# Side-chain replacements in a minibinder against glutaredoxin arsenate reductase

The target is glutaredoxin arsenate reductase.

Target sequence: MQPKTRVLFLCTGNSCRSQMAEGFARALRPHDIEAFSAGVVRHGLNPLAVRTMAEAGVDISGQASKTVEELPMQEFDVIVTLCGHANENCPYFPGKARRVHAGFDDPPALARDARTEEEALGHYRRVRDEIKAFVLGFPGASAGGGGTD

Starting binder sequence: DDERRLENYREDFELYIEILARAGEGELADRFYRLYEEFKSADPDDADELYARAWLEWDDYYERNQ

The two are predicted to dock like this:
């Protein structure tokens, strides 16, 4: 077995987007990704993120919102920032990790204009599915298990 | 795991109450304290609902006070 790639997913509050990414990485890439998430602030785990992830078959209810300083280690192979807008205060994590920016819309921000609960959940579901596709397509050592030519 | 989920909720409740009290938001802190007291005696499903209500109020406060 090849060693797992240790990936840190970052967003501002670690309440929604980075939790979704961690959840999908753990559920869909357990053999080649060791996933973590954090933010600038500890905002709490977003209950609509939990609900919409559960609809996709992934239980993130035991995950926690945390700051980068609360992480159990400080070295990662890849750091992915999920903040979608320039004015978001996405944390910077120092070190030699490869850095990837994969900005996604912020579901709570989109949902503030929603007229119904179903409209609000639609924003969460869209971003959830975009993050799922990103995690599934994430490059890593799992590319076929064979060597490259 | 219910136990891990409920422990995470408890920590968030306590953090929200502490932040609100230190910010001088005494009425809002008291409201969160009352939700937390109800949470402590709730079964896991009711605890989920109480946390979700608290989170939404917390998010609203946070966004207004950016």
């Amino acid at each position: 077995m090849q060693p797992k790639t240790r990936v840190l997913f970052l967003c501002t509050g670690n309440s929604c987007r980075s939790q979704m990414a961690e959840g999908f990485a753990r559920a869909l890439r357990p053999h080649d990704i060791e996933a973590f998430s954090a933010g600038v602030v500890r905002h709490g785990l977003n209950p609509l993120a939990v609900r919409t992830m559960a609809e996709a078959g992934v239980d993130i209810s035991g995950q926690a919102s945390k700051t980068v300083e609360e992480l159990p280690m400080q070295e990662f192979d890849v750091i992915v920032t999920l903040c979608g807008h320039a004015n978001e205060n996405c944390p910077y994590f120092p070190g030699k990790a490869r850095r990837v920016h994969a900005g996604f819309d912020d579901p709570p921000a989109l949902a503030r204009d929603a007229r119904t609960e179903e409209e609000a959940l639609g924003h969460y579901r869209r971003v959830r599915d975009e993050i799922k596709a990103f995690v599934l397509g994430f490059p890593g050592a799992s590319a076929g298990g064979g060597g490259t030519d | 795991d219910d136990e891990r989920r409920l422990e995470n909720y408890r920590e968030d409740f306590e953090l929200y109450i502490e932040i609100l009290a230190r910010a001088g938001e005494g009425e809002l802190a008291d409201r969160f304290y009352r939700l937390y007291e109800e949470f402590k005696s709730a079964d896991p499903d009711d605890a989920d609902e109480l946390y979700a209500r608290a989170w939404l109020e917390w998010d609203d406060y946070y966004e207004r006070n950016q």

All structures and binding outcomes described here are computed predictions, not experimental measurements.

## 1. p.Arg5Thr

The replacement p.Arg5Thr, in helix 1 of the binder, is expected to reduce affinity sharply. Arg5 rests against target Ser61, and threonine keeps that contact while adding a hydrogen bond to the serine's backbone. The contacts therefore do not explain the loss. The starting design remains the template, the best design so far, on which each step builds.

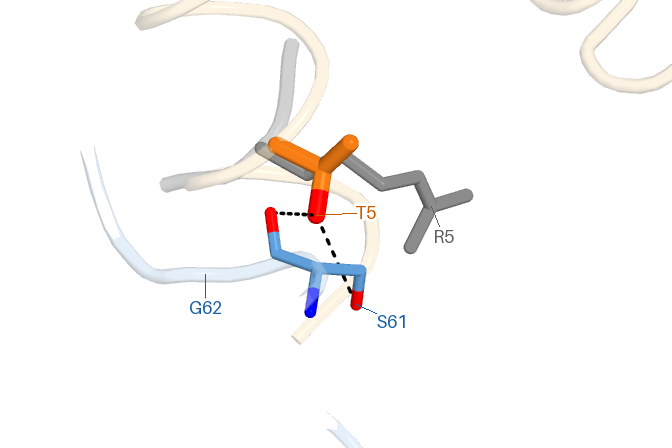
Binder p.Arg5Thr near target Ser61 and Gly62, with the old side chain gray, the new one orange and target residues blue. In every panel, a dashed line is a polar contact in that particular model; the text counts only contacts that most of the models share.

## 2. p.Trp55Ser

With p.Trp55Ser in helix 3, the design is far less likely to bind, by the model. Trp55 hydrogen-bonds to the backbone of target His43 and Gly44 and lies against both, as well as Asn46 and Pro47. The serine variant cannot be placed reliably on the target, probably because so small a side chain cannot replace the broad indole surface. Trp55 stays.

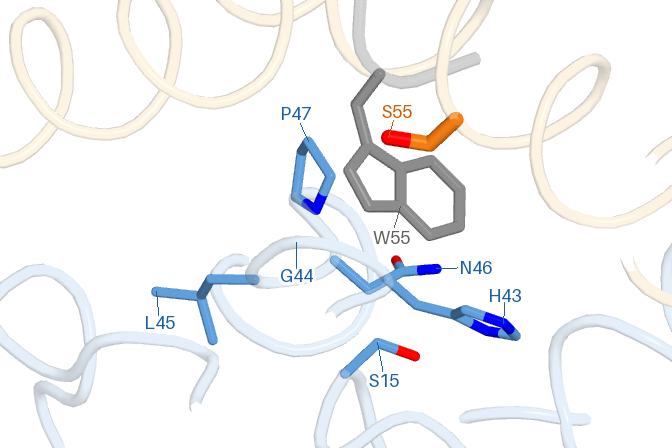
Binder p.Trp55Ser beside target Ser15 and the stretch from His43 to Pro47.

## 3. p.Ala52Asn

Also in helix 3, p.Ala52Asn is expected to reduce affinity. Both side chains touch target Pro47, and the variant gains contacts elsewhere: binder Asn8 with target Ala64, binder Trp55 with target Leu45, and a hydrogen bond from binder Trp58 to the target His43 backbone. These gains do not account for the result, but holding a polar amide against a nonpolar proline ring may carry a cost. The template keeps Ala52.

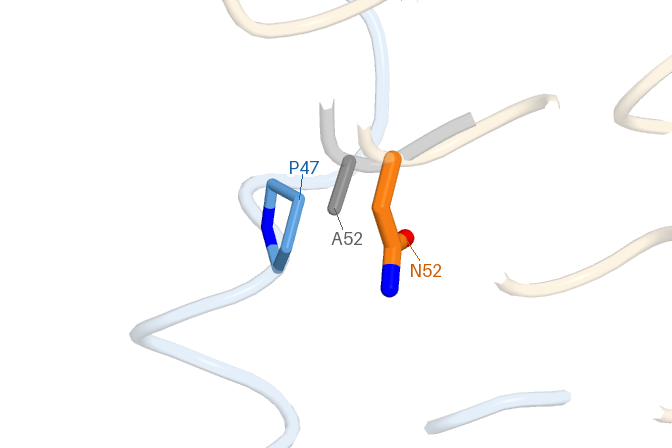
Binder p.Ala52Asn next to target Pro47.

## 4. p.Asp59Glu and p.Glu63Trp

Together, p.Asp59Glu and p.Glu63Trp in helix 3 make binding much less likely, by the model. In the template, Asp59 hydrogen-bonds to target His43, and both acids form salt bridges with target Arg112. The variant has no dependable binding geometry and is dropped. Lengthening one acid and removing the other may disrupt this charge pairing, although their effects cannot be separated.

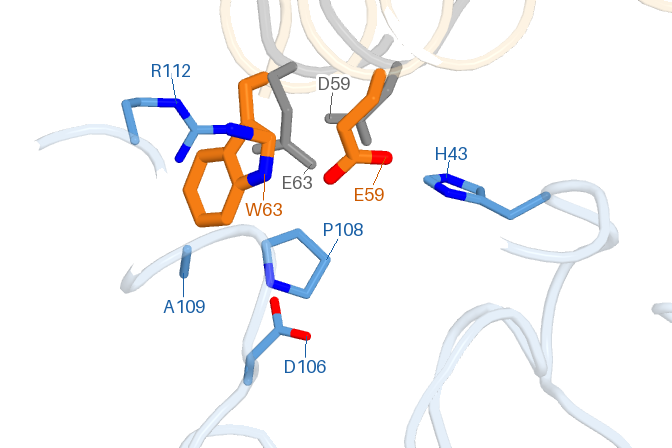
Binder p.Asp59Glu and p.Glu63Trp with target His43, Pro108 and Arg112.

## 5. p.Glu11Ala and p.Trp58Tyr

Combining p.Glu11Ala in helix 1 with p.Trp58Tyr in helix 3 is expected to enhance affinity. Binder position 11 exchanges a salt bridge to target Arg42 for a hydrogen bond made through its own backbone. Binder Tyr58 lies against target His43 as the tryptophan does, but without the hydrogen bond. Alanine's preference for helices or a better fit of the smaller ring might outweigh these losses, though neither replacement can be credited alone. Both enter the template.

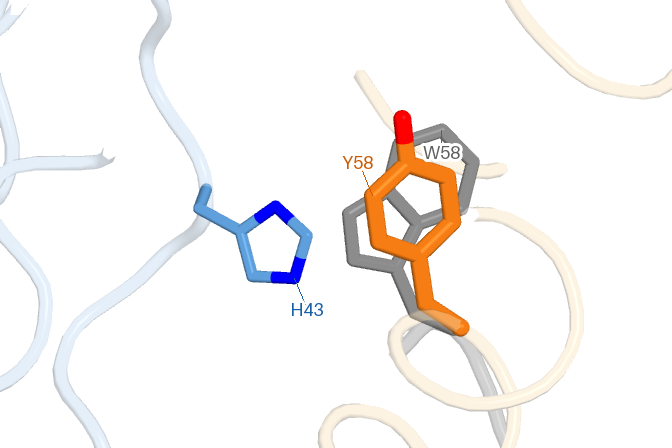
Binder p.Trp58Tyr beside target His43.

## 6. p.Asn8Asp and p.Tyr62Phe

A large reduction in affinity is expected from p.Asn8Asp in helix 1 with p.Tyr62Phe in helix 3. Binder Asn8 hydrogen-bonds to the backbone of target Gly62 and Gln63, whereas aspartate only grazes target Gln63 and Ala64. Binder Phe62 still meets target His43, and Trp55 gains contact with target Leu45, but Asp59 loses its salt bridge to target Arg112. Losing the amide's hydrogen-bond donor is one plausible cause. Neither replacement is kept.

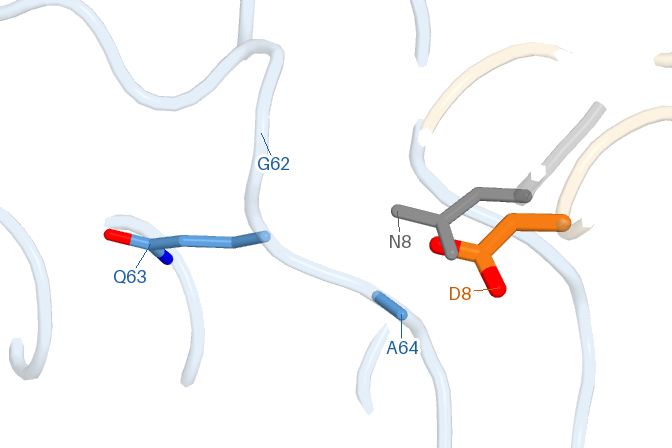
Binder p.Asn8Asp near target Gly62, Gln63 and Ala64.

## 7. p.Tyr16Phe and p.Tyr58Glu

The design carrying p.Tyr16Phe in helix 1 and p.Tyr58Glu in helix 3 is far less likely to bind, by the model. Both template tyrosines press against target His43, and Tyr16 also hydrogen-bonds to its backbone. No convincing complex emerges for the variant. The missing hydroxyl, the exchange of a ring for a charge, or both could be responsible. The tyrosines stay.

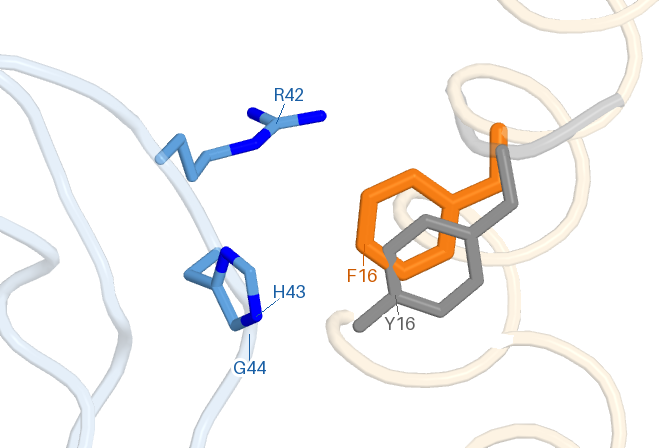
Binder p.Tyr16Phe, laid onto the template's pose, with target Arg42, His43 and Gly44.

## 8. p.Asp12His and p.Ala52Leu

This step pairs p.Asp12His in helix 1 with p.Ala52Leu and is expected to reduce affinity greatly. In the template, Asp12 forms a salt bridge with target Arg42, and Ala52 touches target Pro47. The variant's placement is uncertain. Histidine lacks the negative charge that suits arginine, and branched leucine might fit poorly, but neither effect is isolated. The template is unchanged.

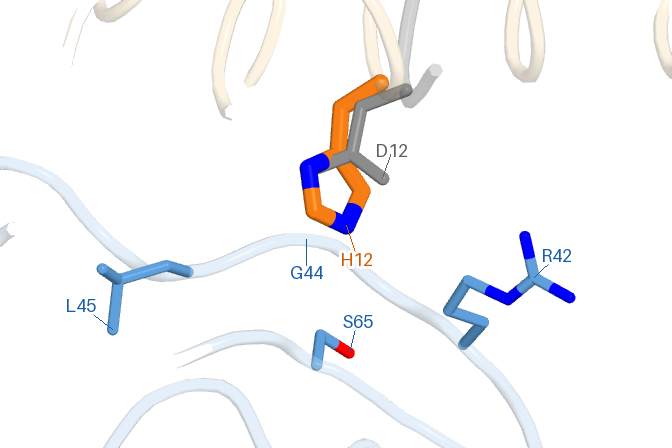
Binder p.Asp12His among target Arg42, Gly44, Leu45 and Ser65.

## 9. p.Trp55Lys and p.Tyr62Arg

By the model, binding becomes much less likely with p.Trp55Lys and p.Tyr62Arg. Both original rings contact target His43, with Trp55 extending along the loop to Pro47, and the variant finds no well-defined position. Flexible cations probably substitute poorly for aromatic surfaces, particularly at a site containing target Arg42 and Arg112. The pair is discarded.

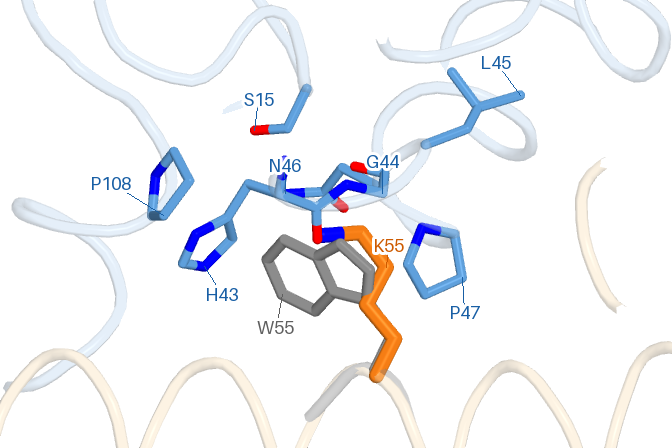
Binder p.Trp55Lys, superimposed on the template's pose, with target His43 to Pro47 and Pro108.

## 10. p.Arg4Gln and p.Leu15Arg

The helix 1 replacements p.Arg4Gln and p.Leu15Arg are expected to leave affinity about the same. Gln4 still touches target Gly62 but lacks the arginine's hydrogen bond to its backbone. Arg15 keeps leucine's contact with target Arg42 while bringing like charges together, and Arg42 loses its bonds to binder Ala11 and Asp12. These apparently unfavorable changes leave the neutral outcome unexplained. The template stands.

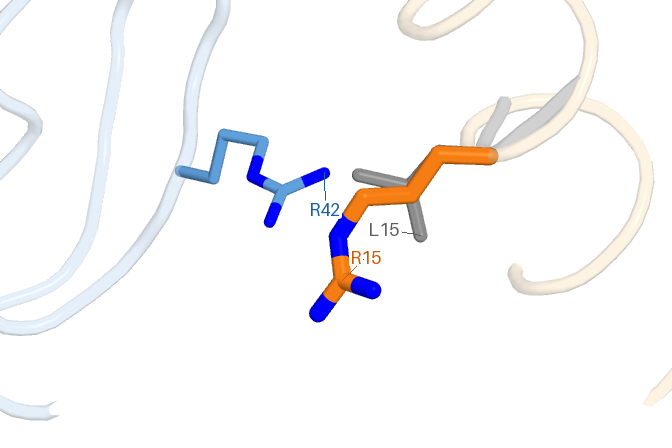
Binder p.Leu15Arg next to target Arg42.

## 11. p.Asp12Leu and p.Glu63Asp

Introducing p.Asp12Leu with p.Glu63Asp is expected to reduce affinity substantially. Binder Asp12 and Glu63 pair with target Arg42 and Arg112, respectively, and the variant yields no trustworthy arrangement. Leucine cannot form the first salt bridge, and the shorter aspartate may struggle to reach the second, so either could contribute. Neither is carried forward.

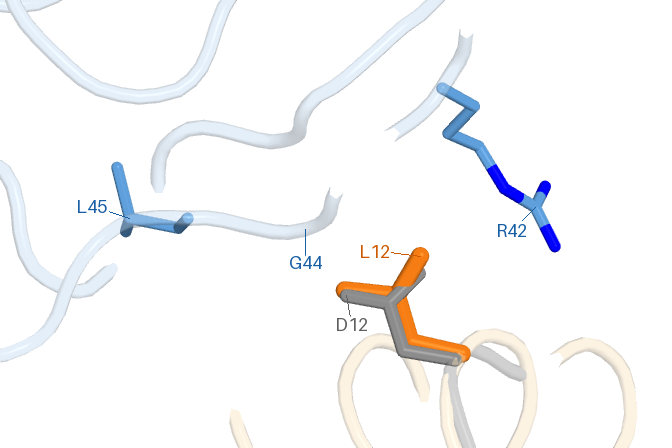
Binder p.Asp12Leu, laid onto the template's pose, near target Arg42, Gly44 and Leu45.

## 12. p.Asn8Tyr and p.Trp55Arg

With p.Asn8Tyr and p.Trp55Arg, the model finds the design far less likely to bind. Both template residues hydrogen-bond to the target backbone, Asn8 at Gly62 and Gln63, and Trp55 at His43 and Gly44. New contacts cannot be assigned with confidence. Step 2 suggests that losing tryptophan could suffice, which leaves the effect of Tyr8 unknown. Both replacements are set aside.

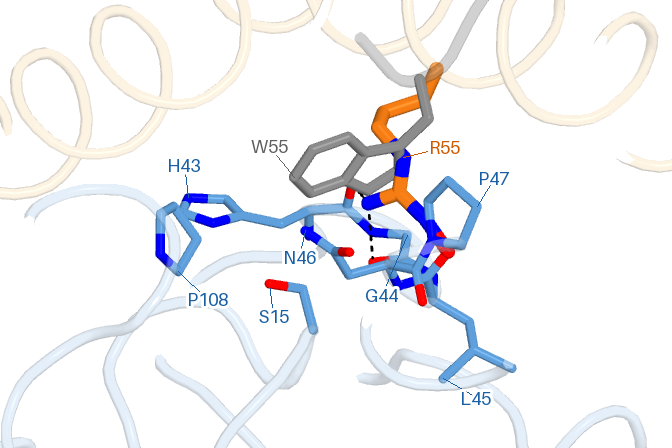
Binder p.Trp55Arg with target Ser15, His43 to Pro47 and Pro108.

## 13. p.Tyr16Ser and p.Trp55Phe

The combination of p.Tyr16Ser and p.Trp55Phe is expected to reduce affinity markedly. Binder Tyr16 and Trp55 each offer target His43 both a ring and a hydrogen bond to its backbone, and without them the complex is poorly defined. Serine removes one ring, while phenylalanine is smaller than tryptophan and has no side-chain donor. Aromatic character alone may be insufficient at position 55, but the accompanying replacement prevents a firm conclusion. The template is retained.

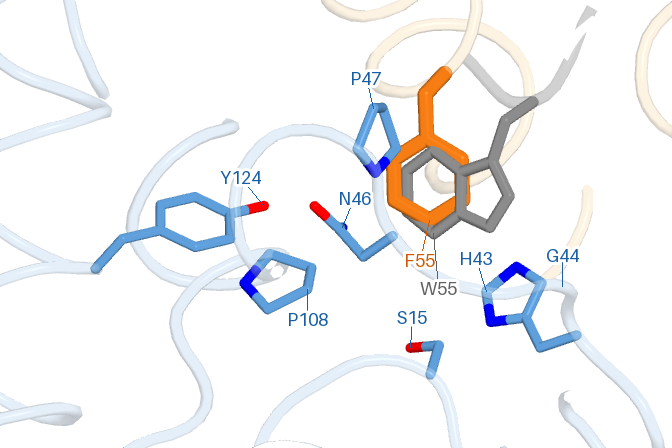
Binder p.Trp55Phe with target His43, Gly44, Asn46, Pro47 and Pro108.

## 14. p.Leu56Phe

The replacement p.Leu56Phe in helix 3 makes the design more likely to bind, by the model. Leu56 has no consistent contact with the target, whereas phenylalanine reaches Pro47 and Leu48 on a target helix. The larger ring probably extends the nonpolar interface beside binder Trp55, whose existing contacts persist. Phe56 joins Ala11 and Tyr58 in the template.

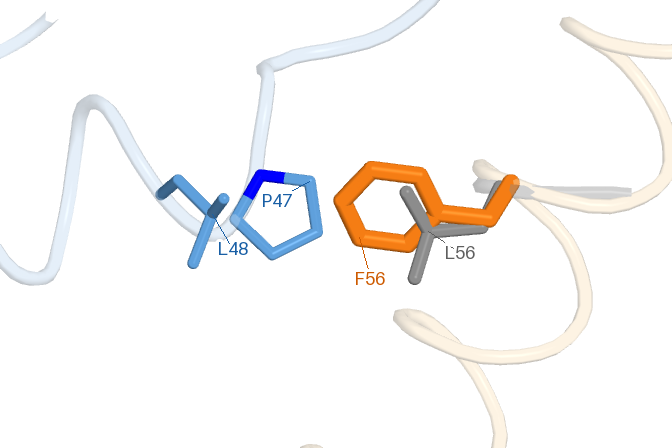
Binder p.Leu56Phe beside target Pro47 and Leu48.

## 15. p.Asp12Ser

On its own, p.Asp12Ser is expected to reduce affinity. The salt bridge to target Arg42 disappears, and serine merely brushes target Gly44. Binder Ala11 also loses its hydrogen bond to Arg42, although binder Tyr51 gains packing against target Leu45 and Pro47. The result suggests that negative charge matters at position 12, consistent with the histidine and leucine variants. Asp12 stays.

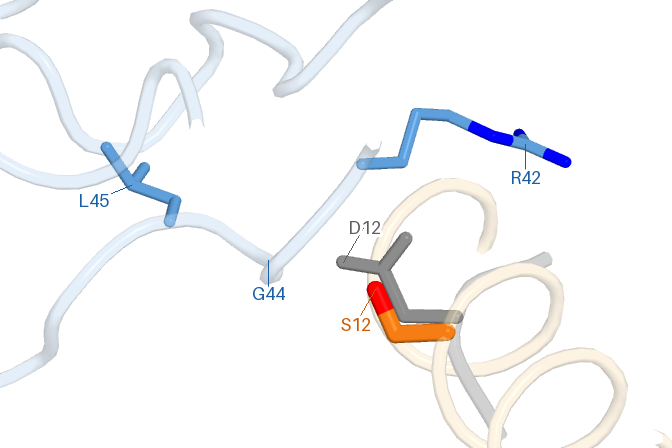
Binder p.Asp12Ser near target Arg42, Gly44 and Leu45.

## 16. p.Ala52Ser and p.Trp55Arg

Binding is much less likely, by the model, after p.Ala52Ser and p.Trp55Arg. In the template, both positions touch target Pro47, and Trp55 also covers the His43 loop and Pro108. The variant has no credible docked position and is not kept. Every design lacking Trp55 behaves this way, which points to that loss without excluding a cost from serine.

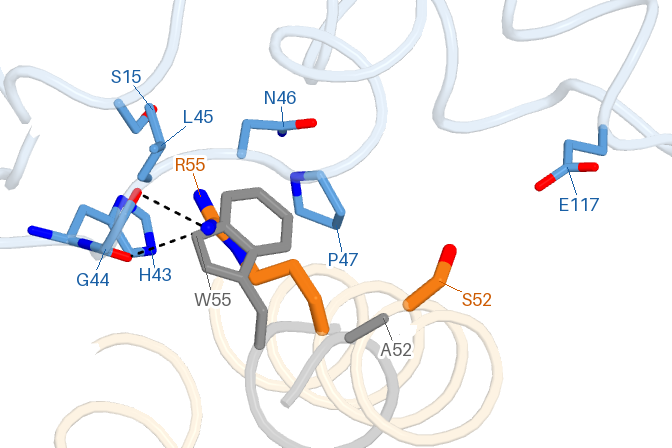
Binder p.Trp55Arg and p.Ala52Ser with target Ser15, His43 to Pro47 and Glu117.

## 17. p.Ala52Met

Essentially no change in affinity is expected from p.Ala52Met. Methionine keeps alanine's contact with target Pro47 and adds Leu48. Binder Tyr51 gains contact with Pro47 while binder Phe56 loses it, so packing may simply be redistributed. Size alone thus seems unlikely to explain the asparagine result in step 3. The template keeps Ala52.

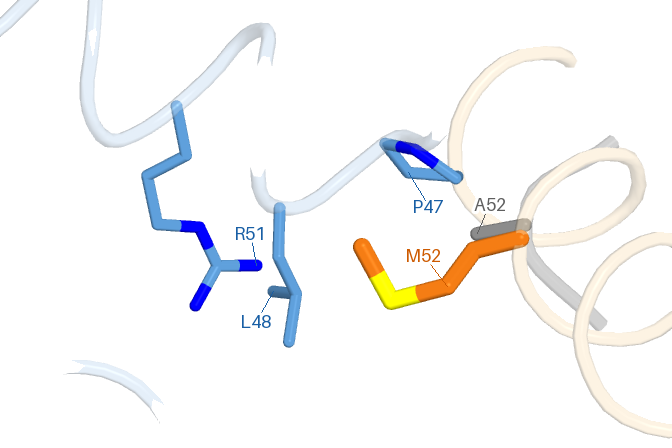
Binder p.Ala52Met near target Pro47, Leu48 and Arg51.

## What the predictions favor

The best design is the template from step 14, carrying p.Glu11Ala, p.Leu56Phe and p.Trp58Tyr. By the model, it is far more likely to bind than the starting design, and its interface is predicted with confidence.

Final binder sequence: DDERRLENYRADFELYIEILARAGEGELADRFYRLYEEFKSADPDDADELYARAWFEYDDYYERNQ

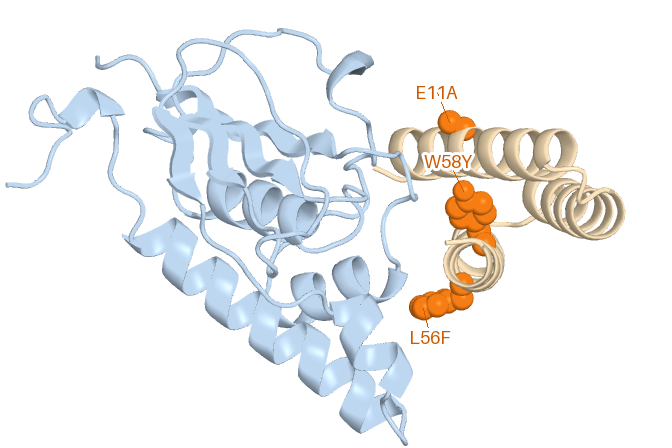
The whole final complex, with the target pale blue, the binder pale orange and the side chains that differ from the start as orange spheres.

The predictions favor a binder that surrounds the target's His43 loop with aromatic side chains. Tryptophan at binder position 55 is central, combining broad packing with hydrogen bonding to the target backbone. Tyrosines at 16, 58 and 62 also meet His43, though none is tested alone. Phenylalanine at 56, which covers target Pro47 and Leu48, provides the only gain traced to a single replacement. Nearby, position 52 accepts alanine or methionine more readily than polar asparagine.

Around this core, the predictions favor aspartate at binder position 12, facing target Arg42, whereas position 11 can do without its acid, at least alongside Tyr58. Paired replacements give more tentative support to binder Asp59 and Glu63 opposite target Arg112, and to binder Asn8 against the backbone of target Gly62 and Gln63. Arginine is strongly preferred to threonine at position 5, for reasons the contacts do not reveal. The changes to avoid, by the model, are chiefly removing Trp55, neutralizing Asp12 and exchanging the rings around target His43 for small or charged side chains.